Residue replacements in a minibinder against a peptidylprolyl isomerase

The target was a peptidylprolyl isomerase from Bacteroidota.

Target sequence: MKNLITCLCLTAFAFVAQAQEPTKYQKGRATLFSTYIADKMDLNEDQEKLVYNVMLERVVNANAKIKANKDISKEDKQAIYKAEFSNAQNKLAAEFGEKQARKMMLLSNEARKNADKQ

Starting binder: SDDAAEDFFIALAGDPDATAEQLAEGVELLIAFIRERKVDGFSEEDLEKYRAAVEAAGGDPEKLQATLYDLFNQYMVSQEPD

Folding the sequences together gives this model.
Amino acid sequence: MKNLITCLCLTAFAFVAQAQEPTKYQKGRATLFSTYIADKMDLNEDQEKLVYNVMLERVVNANAKIKANKDISKEDKQAIYKAEFSNAQNKLAAEFGEKQARKMMLLSNEARKNADKQ
Amino acid sequence: SDDAAEDFFIALAGDPDATAEQLAEGVELLIAFIRERKVDGFSEEDLEKYRAAVEAAGGDPEKLQATLYDLFNQYMVSQEPD
Repeated sequence: MKNLITCLCLTAFAFVAQAQEPTKYQKGRATLFSTYIADKMDLNEDQEKLVYNVMLERVVNANAKIKANKDISKEDKQAIYKAEFSNAQNKLAAEFGEKQARKMMLLSNEARKNADKQ
Repeated sequence: SDDAAEDFFIALAGDPDATAEQLAEGVELLIAFIRERKVDGFSEEDLEKYRAAVEAAGGDPEKLQATLYDLFNQYMVSQEPD
């Protein structure tokens, strides 16, 4: 039966798959968020890069989890988006504090709303 | 329109001078908006949790603003296309 060795192999394969290069679309979404947030909050270049990396991880992880479930329900897809949004907020809070993180997350929603208008 | 409502909630959530009364009313208005539109991803249990959070805030504007942020941001996430 699958035991420790089988579990480790499956975990290693999942980790390698998750480490694949982000797509141009995913990078574009992360840039959309980080550029807008940095402009609105007057972030310096290092701060903008931190926000970009958090947003990129958010998008990559959400897409990977949705893709792993080919027949995912709308409810489960929304749950993934909500969870990854919260993960991103928590990571920003560790870097910038809770109040600033909430503002950054609100701005990310505003950036998406503006982009979706066209 | 939904855009106008969203713009209102964005402005209120981000207003550093919003009063506790304005923020509590904002949460109730957003709950009502979500119910009226039958927004997917929000059970009545979910919405009651936010209403309870307003009561638990006890008039603290910082807690009320955090509640409004969290509810509105989850509403916006529920609108993500895919």

All structures here were predicted by computation, and all outcomes were calculated from their interfaces rather than measured.

Trial 1 made D7->I/A66->W in the starting binder, the first reference. Predicted binding was greatly reduced. D7 had formed a salt bridge with target K113, and A66 had rested against target R102. The variant could not be placed reliably, so its contacts were unknown. The lost charge or the bulky tryptophan may have been responsible.

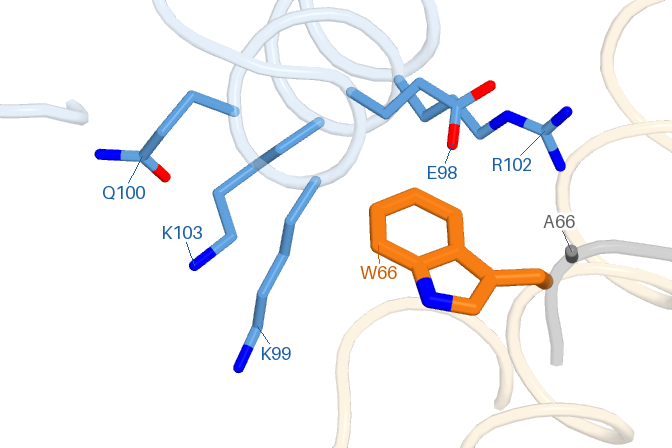
A66->W near target K99, R102 and K103, with the old side chain gray, the new one orange and target residues blue. Dashes in these pictures mark polar contacts in a single prediction; the text follows the consensus of the predictions, so the two can differ.

Trial 2, Y69->D/N73->M/E80->D, was predicted to bind far worse. Y69 had lain against target R102, K103 and L106; N73 had touched target F85 and L106 and hydrogen-bonded to N109; E80 had paired with target R58 and R112. No dependable complex emerged, plausibly because an aromatic surface, a polar amide and some carboxylate reach were lost together.

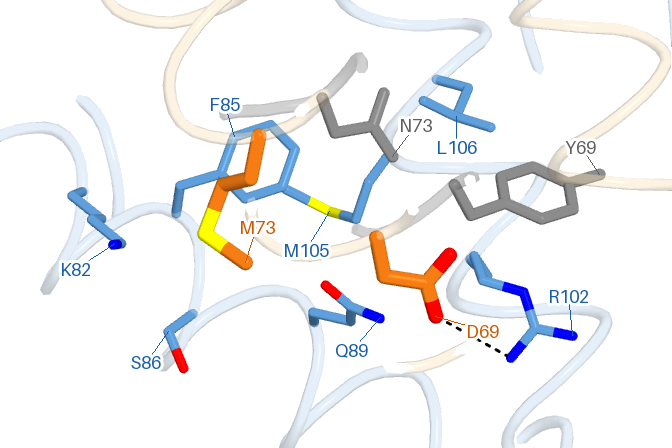
N73->M and Y69->D beside target F85, R102 and L106.

With D70->E/Q74->E in trial 3, the modelled interaction got much weaker. D70 had made a salt bridge to target R102, and Q74 had leaned on target K82. Glutamate would seem to suit both basic partners, yet the binder's placement became uncertain, a result that charge alone did not explain.

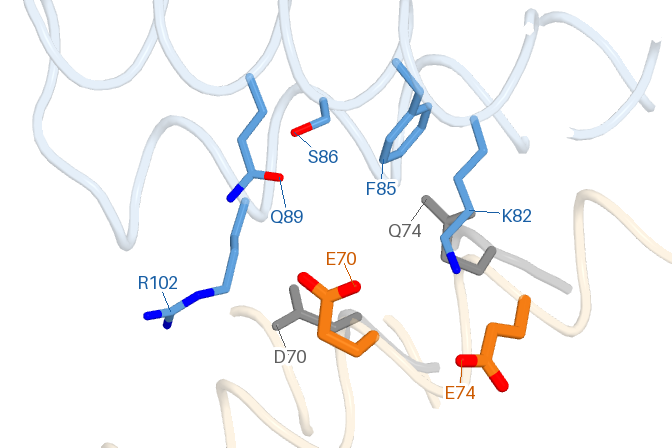
Q74->E and D70->E with target K82, Q89 and R102.

Trial 4 introduced I10->K/A66->I and underperformed badly in silico. I10 had contacted target L106 and E110, while A66 had sat against target R102. A branched side chain might fit poorly at position 66, but without a credible structure neither replacement could be singled out.

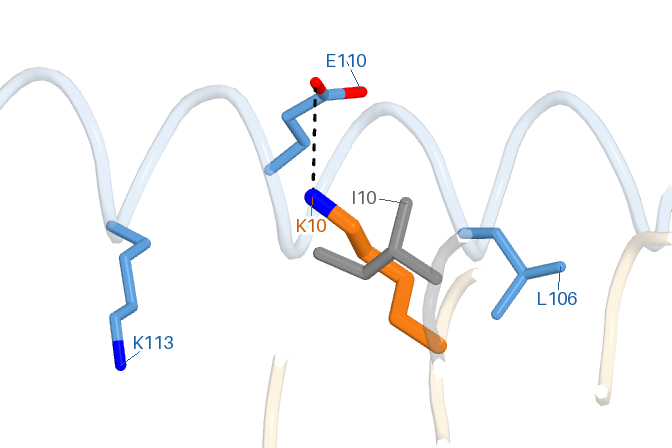
I10->K near target L106, E110 and K113.

In trial 5, M76->R/V77->M/E80->I reduced predicted binding. R76 still touched target N109 but lacked methionine's contact with target K113 and the backbone hydrogen bond to target R112. M77 retained valine's target partners Y81, K82 and F85. I80 lay against target Y81 and R112, giving up the salt bridges to R58 and R112. Elsewhere, binder Y69 gained a hydrogen bond to target Q89, while binder G41 lost one to target K82. The polar losses probably outweighed the gains.

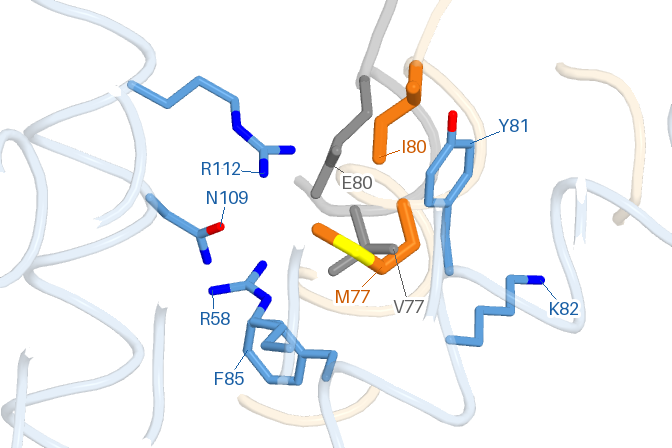
V77->M and E80->I among target R58, Y81, F85 and R112.

Trial 6 carried E6->D/N73->H and was expected to be a far weaker binder. E6 had both lain along target K113 and paired with its charge. The shorter aspartate may have reached it poorly, or a histidine ring may not have fitted among target F85, L106 and N109. The prediction was too uncertain to tell.

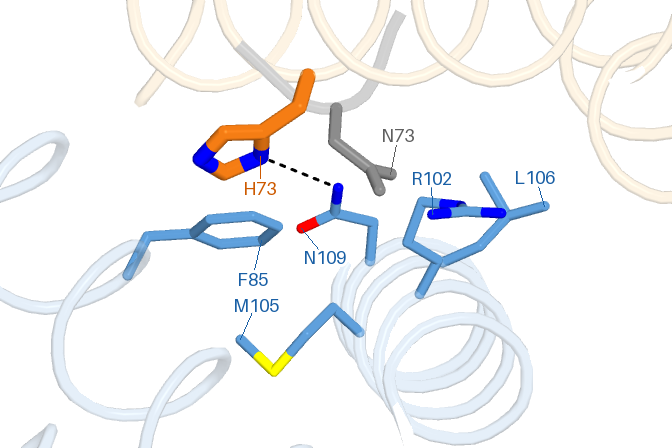
N73->H beside target F85, L106 and N109.

For trial 7, E6->R/S78->D/E80->Y, predicted binding fell sharply, and no reliable arrangement was found. S78 had made a backbone hydrogen bond with target Q78. The other replacements removed the acids facing target K113, R58 and R112, and binder R6 may have repelled the lysine.

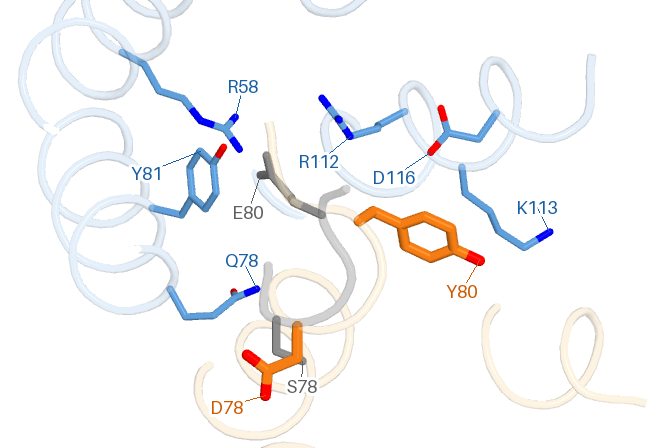
E80->Y and S78->D near target R58, Q78 and R112.

Trial 8, I10->K/F72->L, outperformed the starting binder in silico and became the reference. K10 kept the contact with target L106 and added a salt bridge to target E110, which suits lysine's hydrocarbon stem and charged tip. L72 only grazed target L106, where phenylalanine had packed. New hydrogen bonds joined binder D70 to target Q89 and binder N73 to the backbone of target R102, although the salt bridges from binder D7 to target K113 and binder E80 to target R58 disappeared. In hindsight, A66->I looked the likelier liability in trial 4.

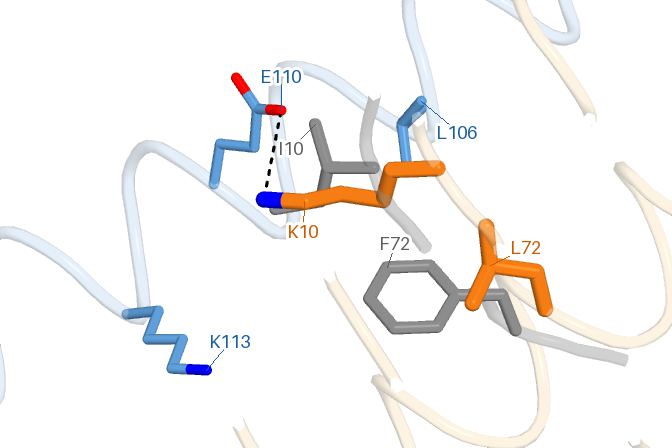
I10->K and F72->L with target L106, E110 and K113.

Trial 9 added A5->V/D40->K/Q74->R to this reference and was predicted to bind much worse. A5 had no steady partner, but D40 had paired with target K74, and Q74 had touched target K82. The new positive charges may have been repelled by these lysines, though no trustworthy structure showed it.

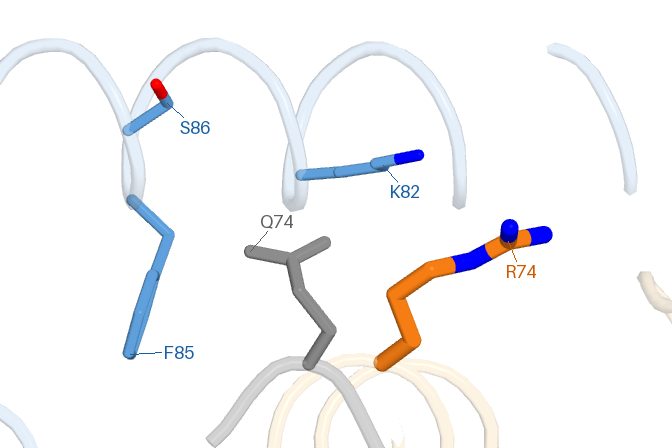
Q74->R near target K82, F85 and S86.

After D70->E/M76->Q/D82->L in trial 10, the modelled interaction was far weaker and its geometry unresolved. D70 had engaged target R102 and Q89, M76 had contacted target L106, N109 and R112, and D82 had merely brushed target K77 and Y81. D70->E had also featured in trial 3, hinting that the acid's length mattered, but it was never tested alone.

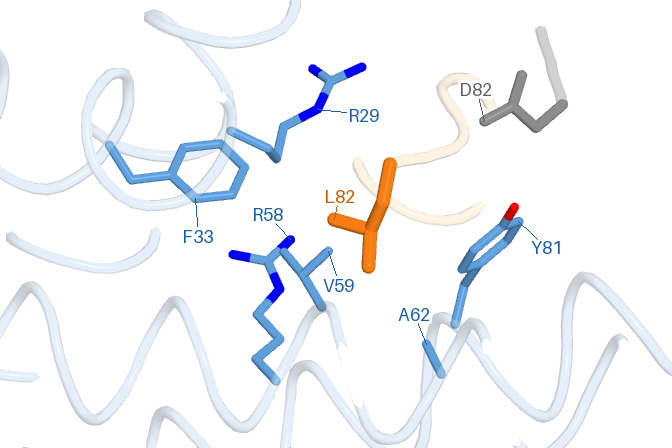
D82->L overlaid on the earlier design's pose, near target F33, R58 and Y81.

Trial 11, N73->L/P81->R, underperformed the reference in silico. N73 had hydrogen-bonded to target N109 and the backbone of R102 and L106. Leucine, whose side chain cannot make such bonds, retained only the contact with target F85. Position 81 stayed peripheral, skimming target Y81 instead of D116. The binder shifted and, despite some new contacts, lost the salt bridge from its K10 to target E110, suggesting that the asparagine helped hold it in register.

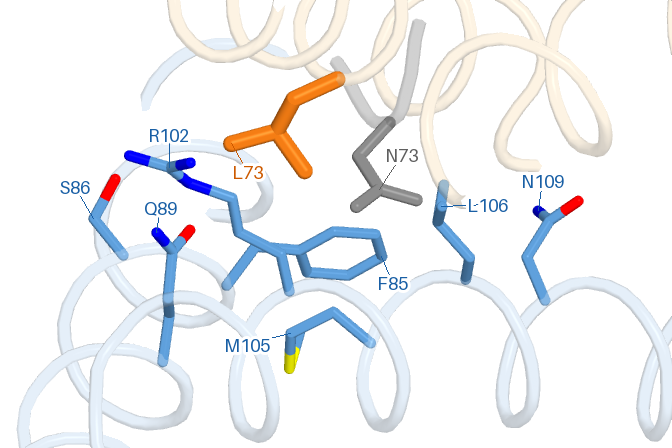
N73->L among target F85, R102, L106 and N109.

In trial 12, A13->V/E62->D/Q74->A improved predicted binding, and all three were carried forward. V13 made a new, faint contact with target L106, and D62 formed a salt bridge to target K99 that E62 had lacked in the reference. A74 retained little of glutamine's contact with target K82. Binder L72 now settled against target L106 as binder M76 left it. The salt bridge or this repacking could have supplied the gain.

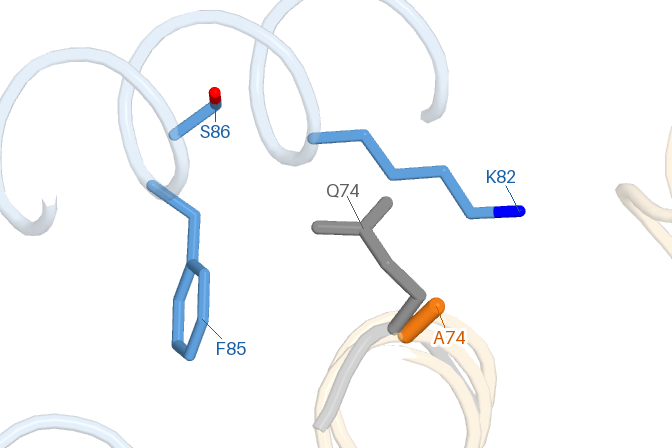
Q74->A beside target K82, F85 and S86.

Trial 13 tested F42->Q/A66->E/E80->W. Predicted binding was essentially unchanged, and the reference stayed. Position 42 still grazed target K82, and E66 lay against target R102 as alanine had. W80 exchanged the salt bridge with target R112 for packing against target R58, Y81 and R112 and a hydrogen bond to N109, perhaps an even trade. Binder D3 also gained a salt bridge to target K117.

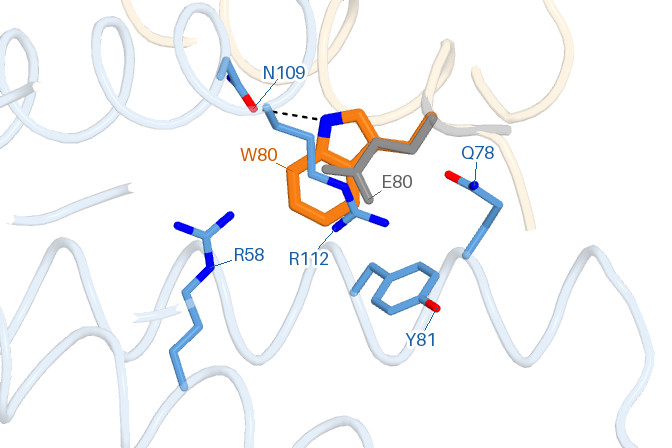
E80->W with target R58, Y81, N109 and R112.

Trial 14, E6->D/A66->R, was expected to be a much weaker binder and gave no reliable complex. As in trial 6, the acid paired with target K113 was shortened. Arginine at position 66 also brought a like charge toward target R102, so either replacement could have done the damage.

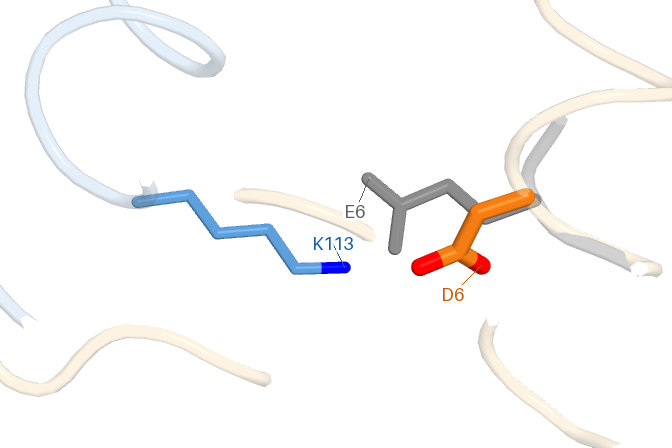
E6->D overlaid on the earlier design's pose, beside target K113.

Trial 15 made D17->S/Y50->F, was predicted to bind better, and became the reference. Neither position 17, in a loop, nor position 50, in the third helix, had a steady target contact before or after. The contacts did not explain the improvement.

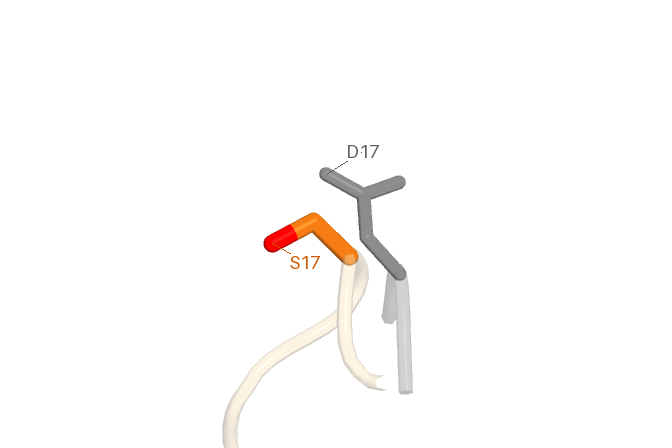
D17->S, with no target residue close enough to be drawn.

With K10->I/V77->A in trial 16, predicted binding was greatly reduced. I10 still touched target L106 but could not pair with E110, and A77 lost all of valine's packing against target Y81, K82 and F85. The binder moved, and its D40 and G41 lost their bonds to target K74 and K82. Since the starting binder had accommodated I10, uncovering the aromatic patch was plausibly a major cost.

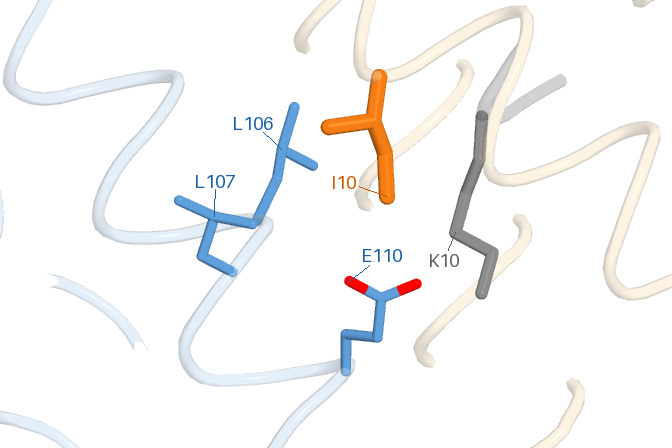
K10->I near target L106, L107 and E110.

Trial 17, G41->A/N73->Q/D82->I, heavily underperformed in silico, leaving the binder's position uncertain. G41 had made a backbone hydrogen bond to target K82, while binder D82 had scarcely reached target K77. Alanine may have strained the glycine's loop, or glutamine's extra methylene may have displaced the amide that had bonded to target R102, L106 and N109.

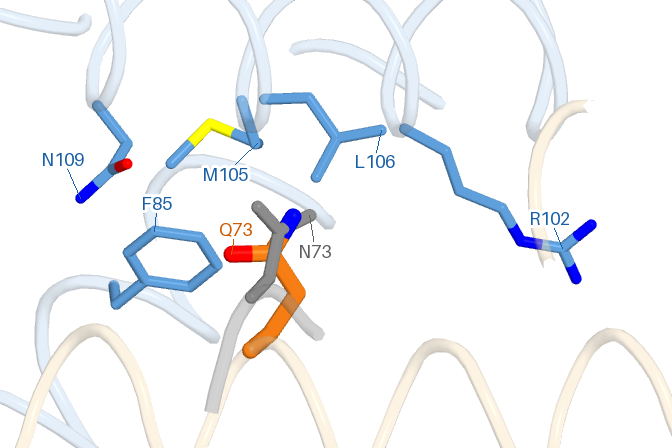
N73->Q among target F85, R102, L106 and N109.

The best design was that of trial 15. It carried I10->K/A13->V/D17->S/Y50->F/E62->D/F72->L/Q74->A and was predicted to bind far better than the start, with a confidently modelled interface.

Final binder: SDDAAEDFFKALVGDPSATAEQLAEGVELLIAFIRERKVDGFSEEDLEKFRAAVEAAGGDPDKLQATLYDLLNAYMVSQEPD

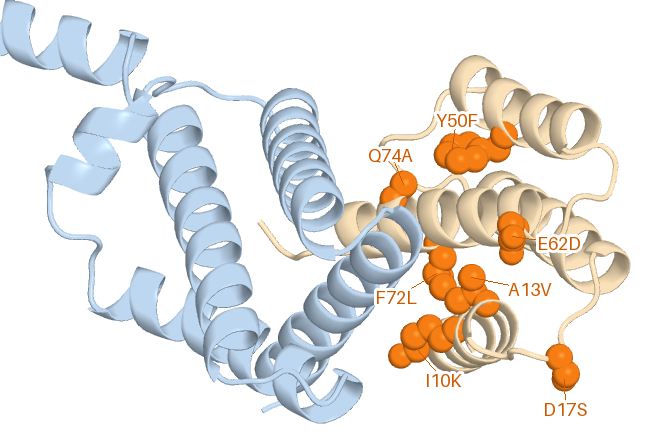
The whole final complex, with the target pale blue, the binder pale orange and side chains that differ from the start as orange spheres.

The predictions favored a binder whose fourth helix carried the core of the interface. That meant Y69 and L72 against target L106, a hydrophobic side chain such as valine at position 77 over target Y81 and F85, and asparagine at 73 to combine packing with hydrogen bonds. Around this core they favored complementary charges: binder D3 and E6 for target K113, binder D40 for target K74, binder D70 for target R102, and binder K10 for target E110. Position 80 could meet target R112 with glutamate or, in one combination, tryptophan.

The predictions argued against replacing binder N73, shrinking V77, changing the length of E6 or D70, and placing positive charges opposite the target's lysines and arginines. Binder position 66 accommodated alanine or glutamate, whereas tryptophan, isoleucine and arginine appeared only in designs predicted to bind much worse. Because every trial combined replacements, these preferences for individual positions remained inferences.